# Design review: an antibody Fv against the Nob1 PINc domain

The target was the PINc domain of endoribonuclease Nob1 from Methanocaldococcus jannaschii.

Target sequence: VLDASAIIHGYNPIIEEGEHYTTPEVLEEIESKKIIVEQALDFGKLKIMSPNREYIKKVEEVVKKTGDNLSQQDIGVLALALNLNAILYTDDYGIQNVAKKLNIEVR

Starting Fv, numbered sequentially along each chain: VH: EVQLVESGGGLVQPGRSLRLSCTASGFTFSDYAMDWVRQAPGKGLEWVAEIENEAVNYHTEYAESVKGRFTISRDDSKSIVYLQMNSLRTEDTALYYCTRFNPYKLKYSFAFALDVWGKGTTVTVSS VL: DIQMTQSPSSVSASVGDRVTITCRASQSVSGYLNWYQQKPGKAPKLLIYKASILQSGVPSRFSGSGSGTDFTLTISSLQPEDFASYFCQQDFDLRLTFGGGTKVEME

Co-folded model of the target and the binder:
């Protein structure tokens, strides 16, 4: 699962191994790299998915307990990674901190 | 100008089937989950079923009282949601509302609510 | 399923009165609780989502509070158009449930 920070800072799903996922909210946030994202979608290297609501609620409960100020986009990518049992790519320390508490593997 | 218009209600005998339709307009139908909620005469609201959009892989949920008898489906190209009701019982008699399940995207959280309702279509199951 | 218990089932009130309606969940729903108004012969209308956030176009005399299992809807100064039935509804679980409703009627 790709957070906006990973894509903005140069992660290219076309050249990386495996299947990649992100959320509609991350795509709305990205203004640069749109051509790479479109090509990755066309090649089937990136899929747009939303998490089931149960995982959003699980993430929000953890964020409430830790007192972190994560955006709804951050909550969405954490929830999707939890839903798919996938690796989360992000440069954001706040996301990394919450991911650790949820036992989500971060890179 | 956001609208939901239900149709297909009527009088049917117990054990028979009926299919409800809900036509959506004024919004991007494929972005939203859709629900059915019913209200028996003089009674409160009872949630019946939900179908998610493509991004959530069209996941469906049903109230226990209708599971195995009712099927919710959607056609995103026509902006229609359906409720196929099989093995109808007298306790299924109600006004059936089509509703839109809105994911509110707040700065630090999500919220979800049934924010658009149709006028409903009446189903009467009687001998 | 999560059971939602509303009280009172009805209340008689006059224009200008403060009206308080309560909703109790059988288990924690965190803040995932919505309130709806239904006038006779009409479809329900969303008033409040996420326990306390007013839907667009809803007058400020309506307010919501609570978290966990106990929630309150307050009408600070009842108006003639507020005579209606009110329903709480949880969306913490994937299977949504409504409270039994509270009818607010003219004294």

All structures and outcomes described here were computed, and none was measured.

## CDR-L3 and the tip of CDR-H2

Swapping in VL F92E and VL D93E left the Fv an equally good predicted binder. The hydrogen bond from VL position 92 to target K57 used the binder's backbone and survived the change of side chain, while VL position 93 still only grazed target R53 and K57. Neither glutamate found a salt bridge, and the starting design remained the running best.

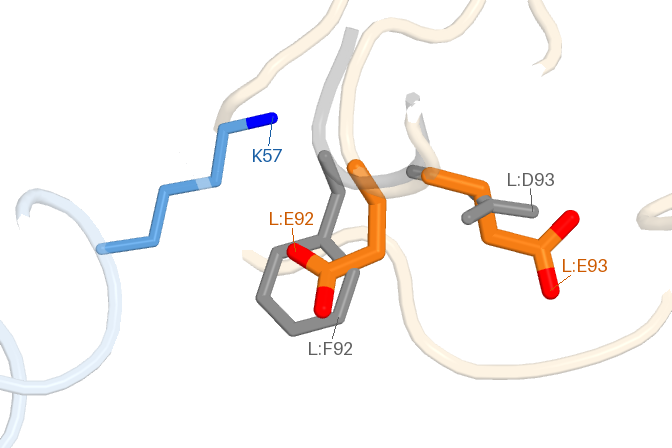
VL F92E and VL D93E beside target K57, with old side chains in gray, new ones in orange and target residues in blue. Each close-up shows one of several predicted models, with close polar atoms joined by dashes; some don't hold up in repeat predictions, and the text doesn't count them.

Once VH A55L and VL F92K were introduced, the predicted interaction strengthened. VH L55 kept alanine's backbone hydrogen bond with target S50 and reached far enough to rest against target I48. VL K92 exchanged the backbone bond to target K57 for a salt bridge with target E61. Either the added nonpolar contact or the charge pair could explain the gain, and both substitutions were carried forward.

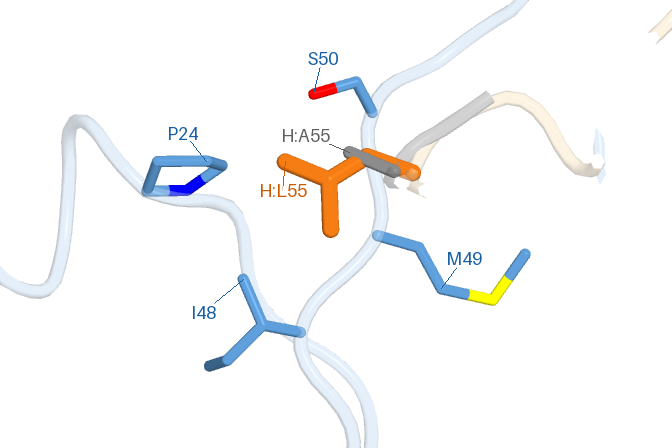
VH A55L with target P24, I48, M49 and S50.

The candidate with VH L55V and VL Y32H was predicted to bind far worse than the running best. Valine still met target I48 and also touched P24, M49 and S50, so its contacts offered no obvious explanation. VL H32 stayed against target K57 and hydrogen-bonded to it, but lost tyrosine's bond to target E60. VH F110 also drew away from target I75, and VH F112 from target K57. A loosening of this aromatic group may have been the cost, and neither substitution was kept.

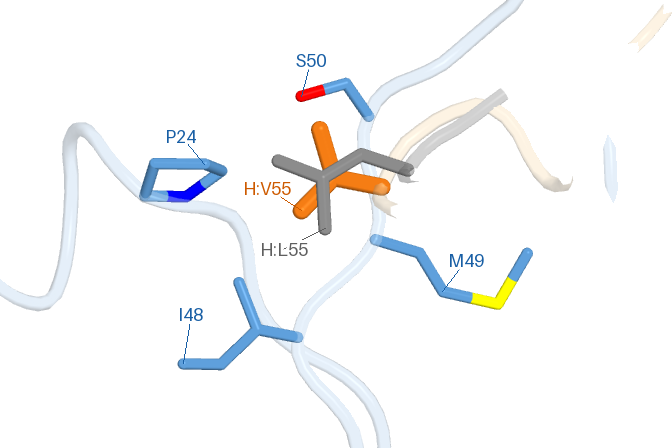
VH L55V with target P24, I48, M49 and S50.

## CDR-H3 and the surrounding salt bridges

In terms of predicted binding, VH P103K with VH Y108H was an improvement over the running best. Proline had made no lasting contact, whereas VH K103 formed a salt bridge with target E25. At VH position 108, tyrosine's packing against target N69 gave way to hydrogen bonds from histidine to N69 and the backbone of target L70. Both changes plausibly suited this acidic, polar surface, and the pair entered the running best.

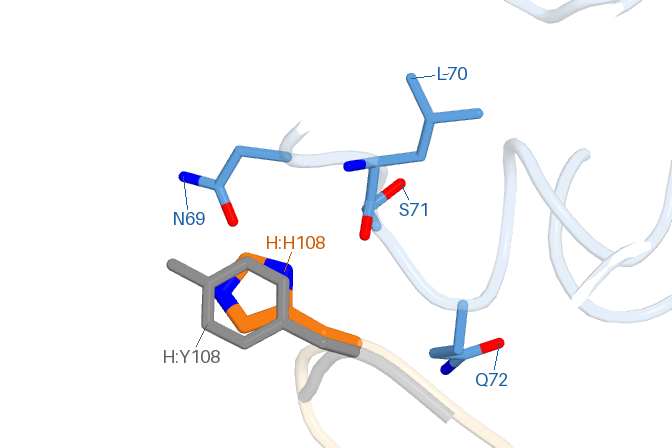
VH Y108H with target N69, L70, S71 and Q72.

Predicted affinity after VH L106H and VH F110R was sharply reduced. VH L106 had only brushed target Q72, but VH F110 had nestled among target E25, I56, Q72, I75 and G76. The candidate could not be placed reliably on the target, leaving no new contacts to interpret. Putting a charge where an aromatic ring had covered a partly nonpolar surface seemed the likelier cause, and the pair was dropped.

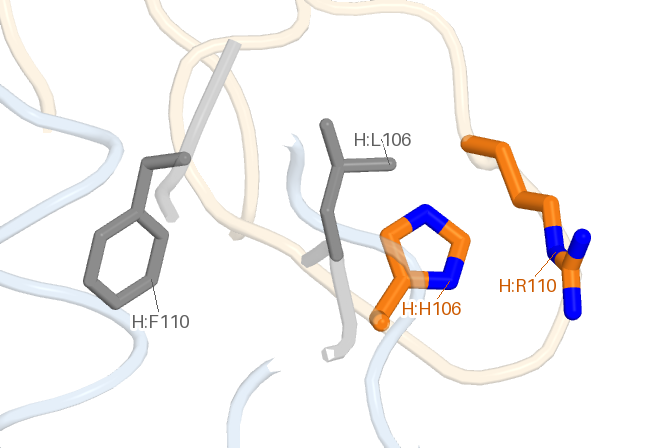
VH F110R and VH L106H, with the previous binder overlaid on the new pose and no target residue near enough to draw.

Swapping in VH H108V and VH F112V made the Fv a much weaker predicted binder, with no dependable binding geometry. Valine could not supply histidine's side-chain hydrogen bonds to target N69 and L70. It was also probably too short to replace the ring of VH F112, which had lain against target R53, I56 and K57. The two effects could not be separated, and the running best stood.

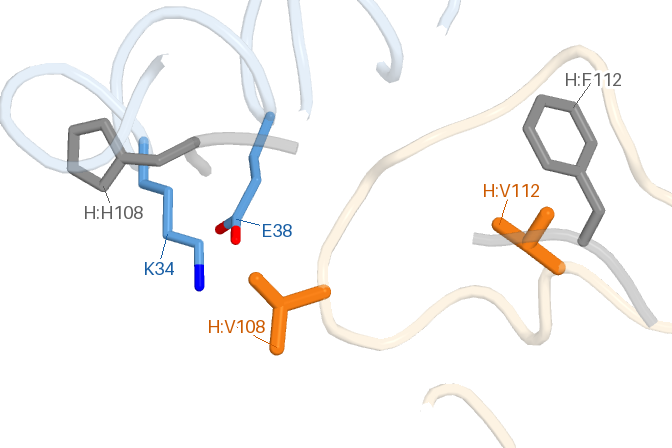
VH H108V and VH F112V with target K34 and E38, the previous binder overlaid on the new pose.

Once VH E52D and VL D91Q were introduced, the modelled interaction weakened greatly and the placement of the Fv became uncertain. VH E52 had formed a salt bridge with target R53, and VL D91 another with target K57. Shortening one acid and neutralizing the other may have released both basic residues of that target helix at once. The candidate was set aside.

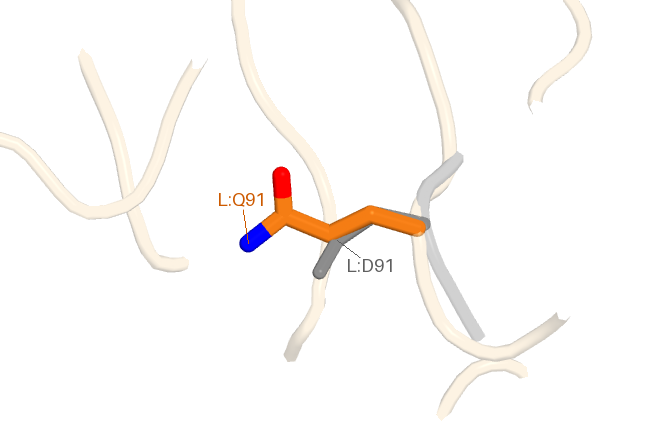
VL D91Q, with the previous binder overlaid on the new pose and no target residue near enough to draw.

The candidate with VH H108T and VL K50N was expected to bind worse and was not kept. Threonine merely skimmed the target around L70 and Q72, without histidine's hydrogen bonds. Asparagine, shorter than lysine and uncharged, gave up the salt bridge to target E60. VH F110 also lost some packing, so the decline had several possible sources.

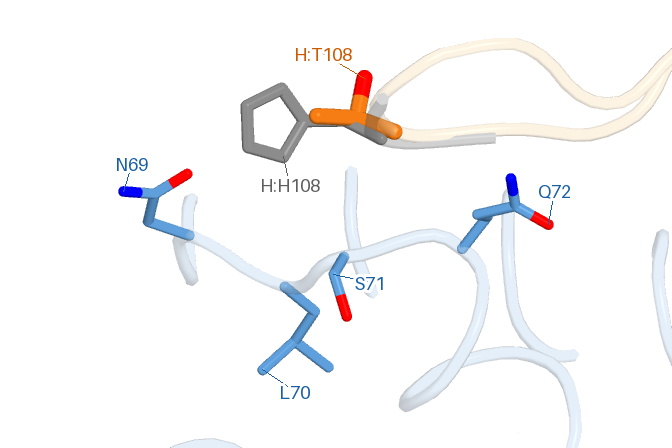
VH H108T with target N69, L70, S71 and Q72.

In predicted binding, VH E52D with VH L55Y was a slight step backward, and the running best was retained. Aspartate lost the salt bridge to target R53, presumably for lack of reach. Tyrosine preserved leucine's contacts with target P24 and I48 and spread onto M49 and S50. The mild penalty suggested that VH E52D alone had not caused the large loss seen alongside VL D91Q, although tyrosine may have compensated here.

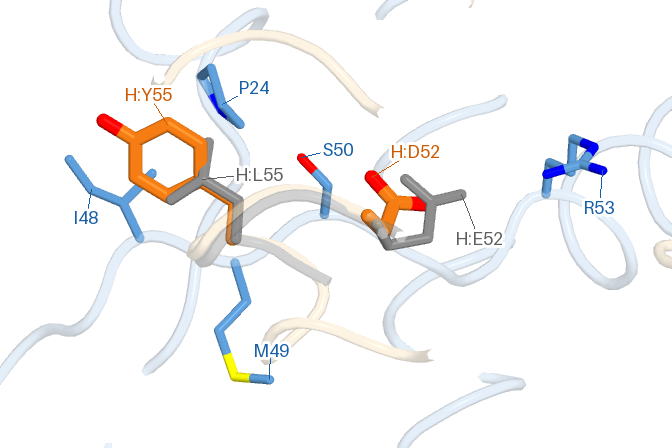
VH L55Y and VH E52D with target P24, I48, M49, S50 and R53.

Computed affinity after VH K103N and VH F110H fell steeply, and no trustworthy complex emerged. Asparagine removed the charge that had paired with target E25, and histidine offered a smaller, more polar ring to the surface around target I56 and I75. The pair was discarded. Both replacements of VH F110 so far had accompanied large losses, though neither had been made alone.

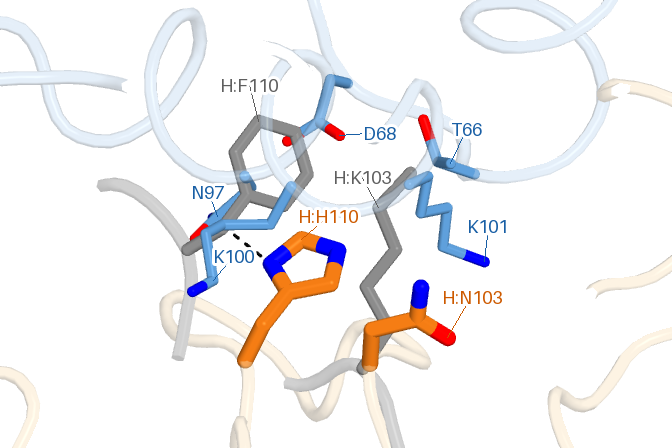
VH F110H and VH K103N with target T66, D68, N97, K100 and K101, the previous binder overlaid on the new pose.

## Around target E25 and Q72

The candidate with VH D31N, VH Y104F and VH K105R was predicted to bind slightly better, and all three substitutions were carried forward. VH positions 31 and 104 had no persistent contact with the target before or after. Arginine kept lysine's packing against target E25 and Q72 and its salt bridge to E25, but lacked the one to target E28. The contacts did not explain this small gain.

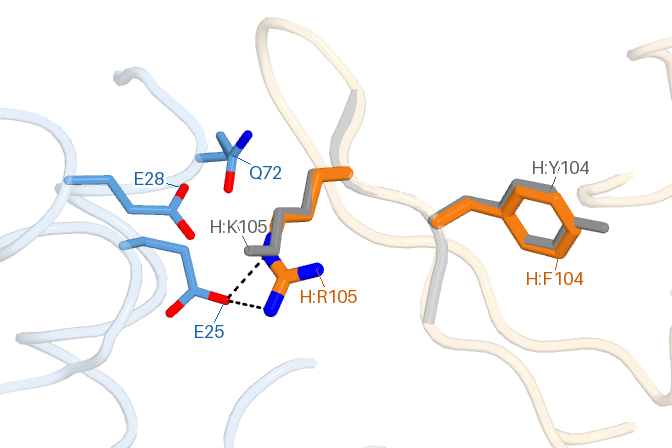
VH K105R and VH Y104F with target E25, E28 and Q72.

Swapping in VH R105K and VH H108Y, both returns to starting residues, left an equally good predicted binder and did not displace the running best. Lysine recovered the salt bridge to target E28, while tyrosine leaned on target N69 in place of histidine's hydrogen bonds. Unless the two effects cancelled, histidine was dispensable, which hinted that VH P103K had mattered more in their shared gain.

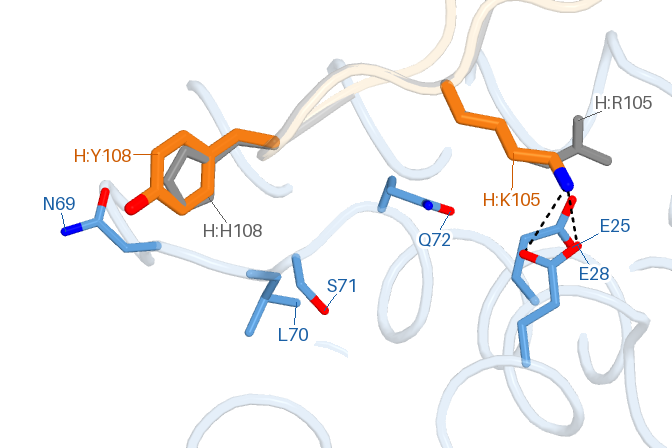
VH H108Y and VH R105K with target E25, E28, N69, L70, S71 and Q72.

Once VH L55A, VH R105K and VL K92F were introduced, the predicted interaction weakened. Alanine held the backbone bond with target S50 but no longer covered target P24, I48 and M49. VL F92 traded the salt bridge with target E61 for a backbone bond to target K57. VH K105 again reached target E28, apparently without making up for these losses, and the candidate was dropped.

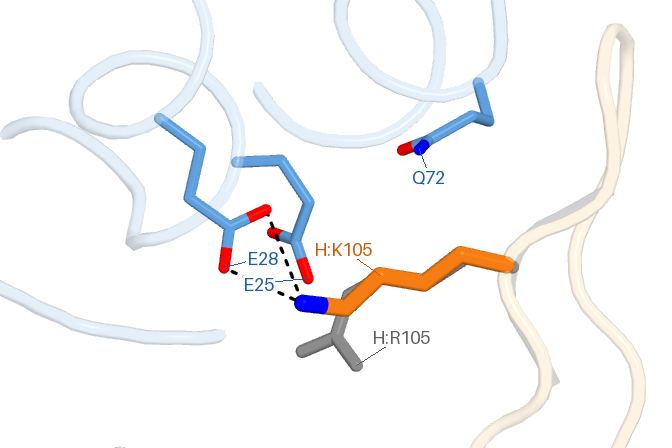
VH R105K with target E25, E28 and Q72.

## The target helix from R53 to E61

The candidate with VH E50D and VH V56H was modelled as binding worse and was not adopted. The shorter acid lost its salt bridge with target R53 and barely reached that residue. Histidine kept valine's contact with target S50 and exchanged packing on target N52 for a hydrogen bond to the backbone of target P51. As at VH position 52, the result was consistent with target R53 favoring the length of glutamate, though histidine may have contributed.

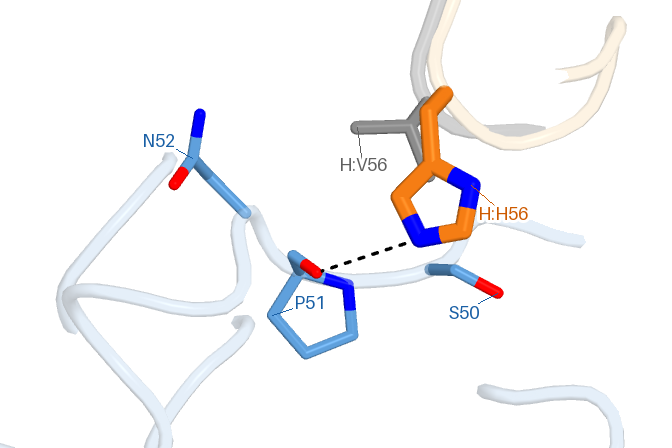
VH V56H with target S50, P51 and N52.

In terms of predicted binding, VH H59E with VL K50R was neither a gain nor a loss. Glutamate turned a glancing contact with target N52 into a hydrogen bond, and arginine preserved lysine's salt bridge to target E60. Either long basic side chain therefore seemed acceptable at VL position 50. The running best stayed as it was.

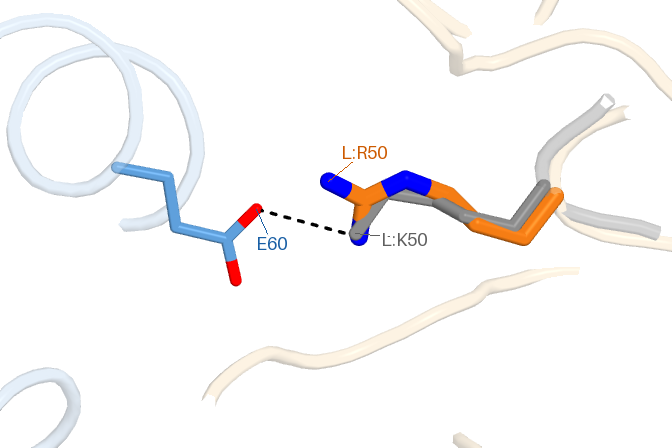
VL K50R with target E60.

Expected affinity after VH H108Q, VL S30N and VL L94S was essentially unchanged, and none was retained. Glutamine kept the hydrogen bond to target N69 but not that to L70, while VL N30 bonded to target E61, which serine had hardly reached. VL S94 surrendered leucine's packing along target N52, R53 and E54. These contacts either counted for little or offset one another.

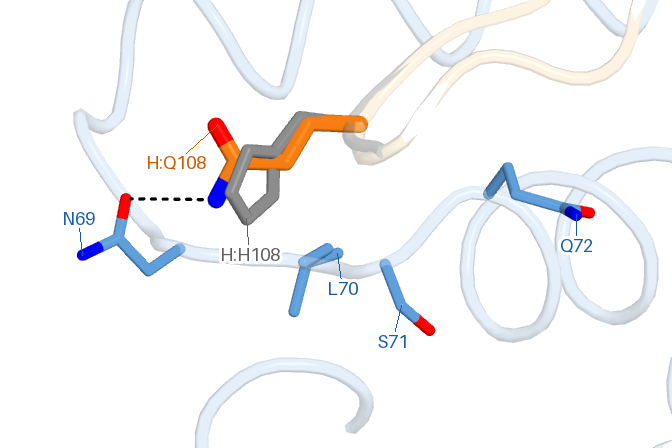
VH H108Q with target N69, L70, S71 and Q72.

## The nonpolar patches and the target N69 loop

Swapping in VH R105K and VH F110R left a weaker predicted binder, which was not kept. Lysine made the same contacts as VH R105. VH R110 formed a salt bridge with target E25 and hydrogen bonds with target Q72, and still touched target I56, but lost the ring's packing on target I75. Meanwhile VH K103 lost its own bridge to target E25. The new polar contacts apparently could not repay the loss of aromatic packing, and may have competed with an existing charge pair.

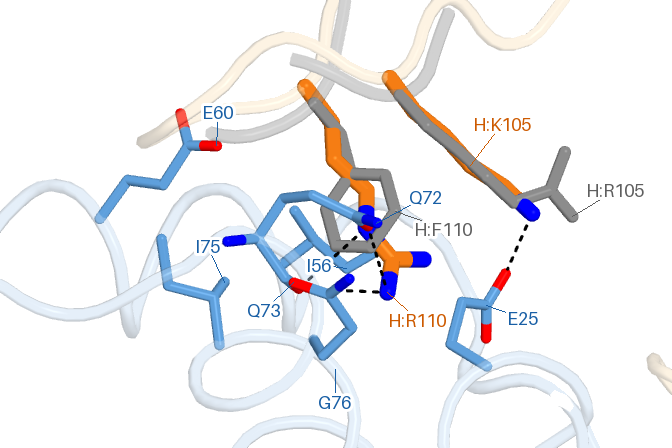
VH F110R and VH R105K with target E25, I56, E60, Q72, Q73, I75 and G76.

Once VH H108Y and VL K92D were introduced, the modelled interaction persisted at about the same strength, and the running best stood. Tyrosine lost histidine's hydrogen bonds and only grazed the target near L70. Aspartate replaced the salt bridge to target E61 with a like charge close by. Tolerance of this reversal suggested that the bridge contributed little, perhaps because water screened the charges.

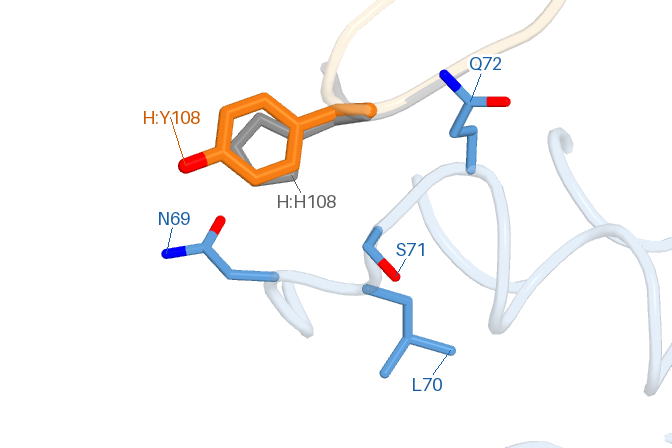
VH H108Y with target N69, L70, S71 and Q72.

The candidate with VH L55A and VH H108Y was predicted to bind worse and was set aside. Alanine again uncovered target P24, I48 and M49, while tyrosine rested against target N69 without histidine's hydrogen bonds. VH H108Y had appeared in two neutral candidates and VH L55A now in two weaker ones, which pointed to the missing leucine as the likelier cause.

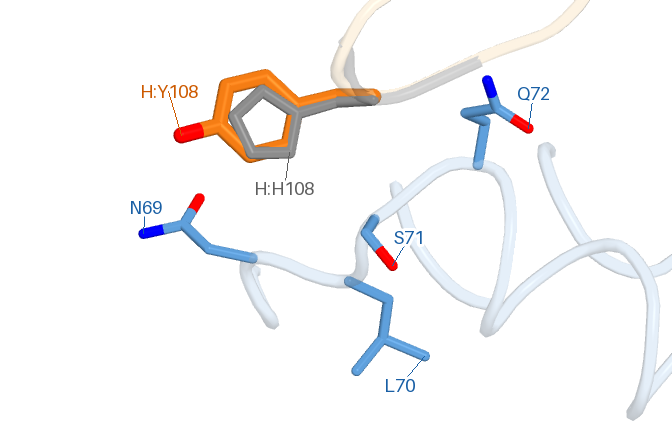
VH H108Y beside target N69, L70, S71 and Q72.

## The whole interface

The best design overall carried VH D31N, A55L, P103K, Y104F, K105R and Y108H, together with VL F92K. It was predicted to bind far better than the starting Fv, and its interface was modelled with confidence.

Final sequence: VH: EVQLVESGGGLVQPGRSLRLSCTASGFTFSNYAMDWVRQAPGKGLEWVAEIENELVNYHTEYAESVKGRFTISRDDSKSIVYLQMNSLRTEDTALYYCTRFNKFRLKHSFAFALDVWGKGTTVTVSS VL: DIQMTQSPSSVSASVGDRVTITCRASQSVSGYLNWYQQKPGKAPKLLIYKASILQSGVPSRFSGSGSGTDFTLTISSLQPEDFASYFCQQDKDLRLTFGGGTKVEME

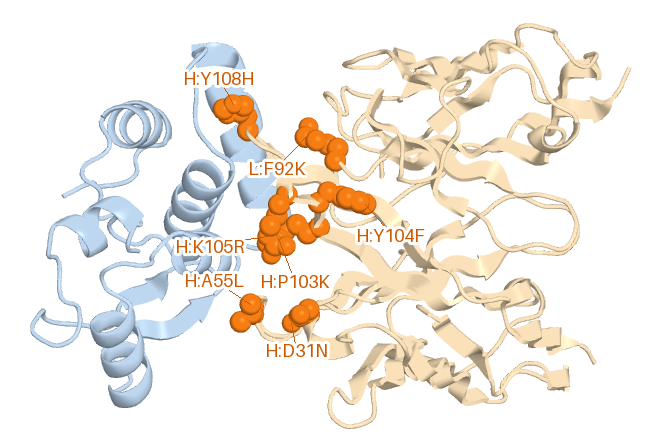
The final complex, with the target in pale blue, the binder in pale orange and side chains that differ from the start as orange spheres.

Because no substitution was made alone, the preference at each position remained an inference. The predictions favored phenylalanine at VH 110, against target I56 and I75, and at VH 112, along target R53 and K57, with VL Y32 spanning target K57 and E60. They also favored leucine at VH 55 over target P24, I48 and M49. Around this packing they favored complementary charges with enough reach: VH E50 and E52 for target R53, VL D91 for target K57, lysine or arginine at VL 50 for target E60, and basic residues at VH 103 and 105 for target E25.

There appeared to be more freedom at VH 108, where histidine, tyrosine and glutamine all served, and at VH 59 and VL 30, 92, 93 and 94. Extra hydrogen bonds did not reliably improve predicted binding. The changes to avoid, as far as the predictions showed, were a polar or charged residue at VH 110, a small one at VH 55 or 112, histidine at VL 32, shorter acids facing target R53, and neutral replacements for VH K103, VL K50 or VL D91.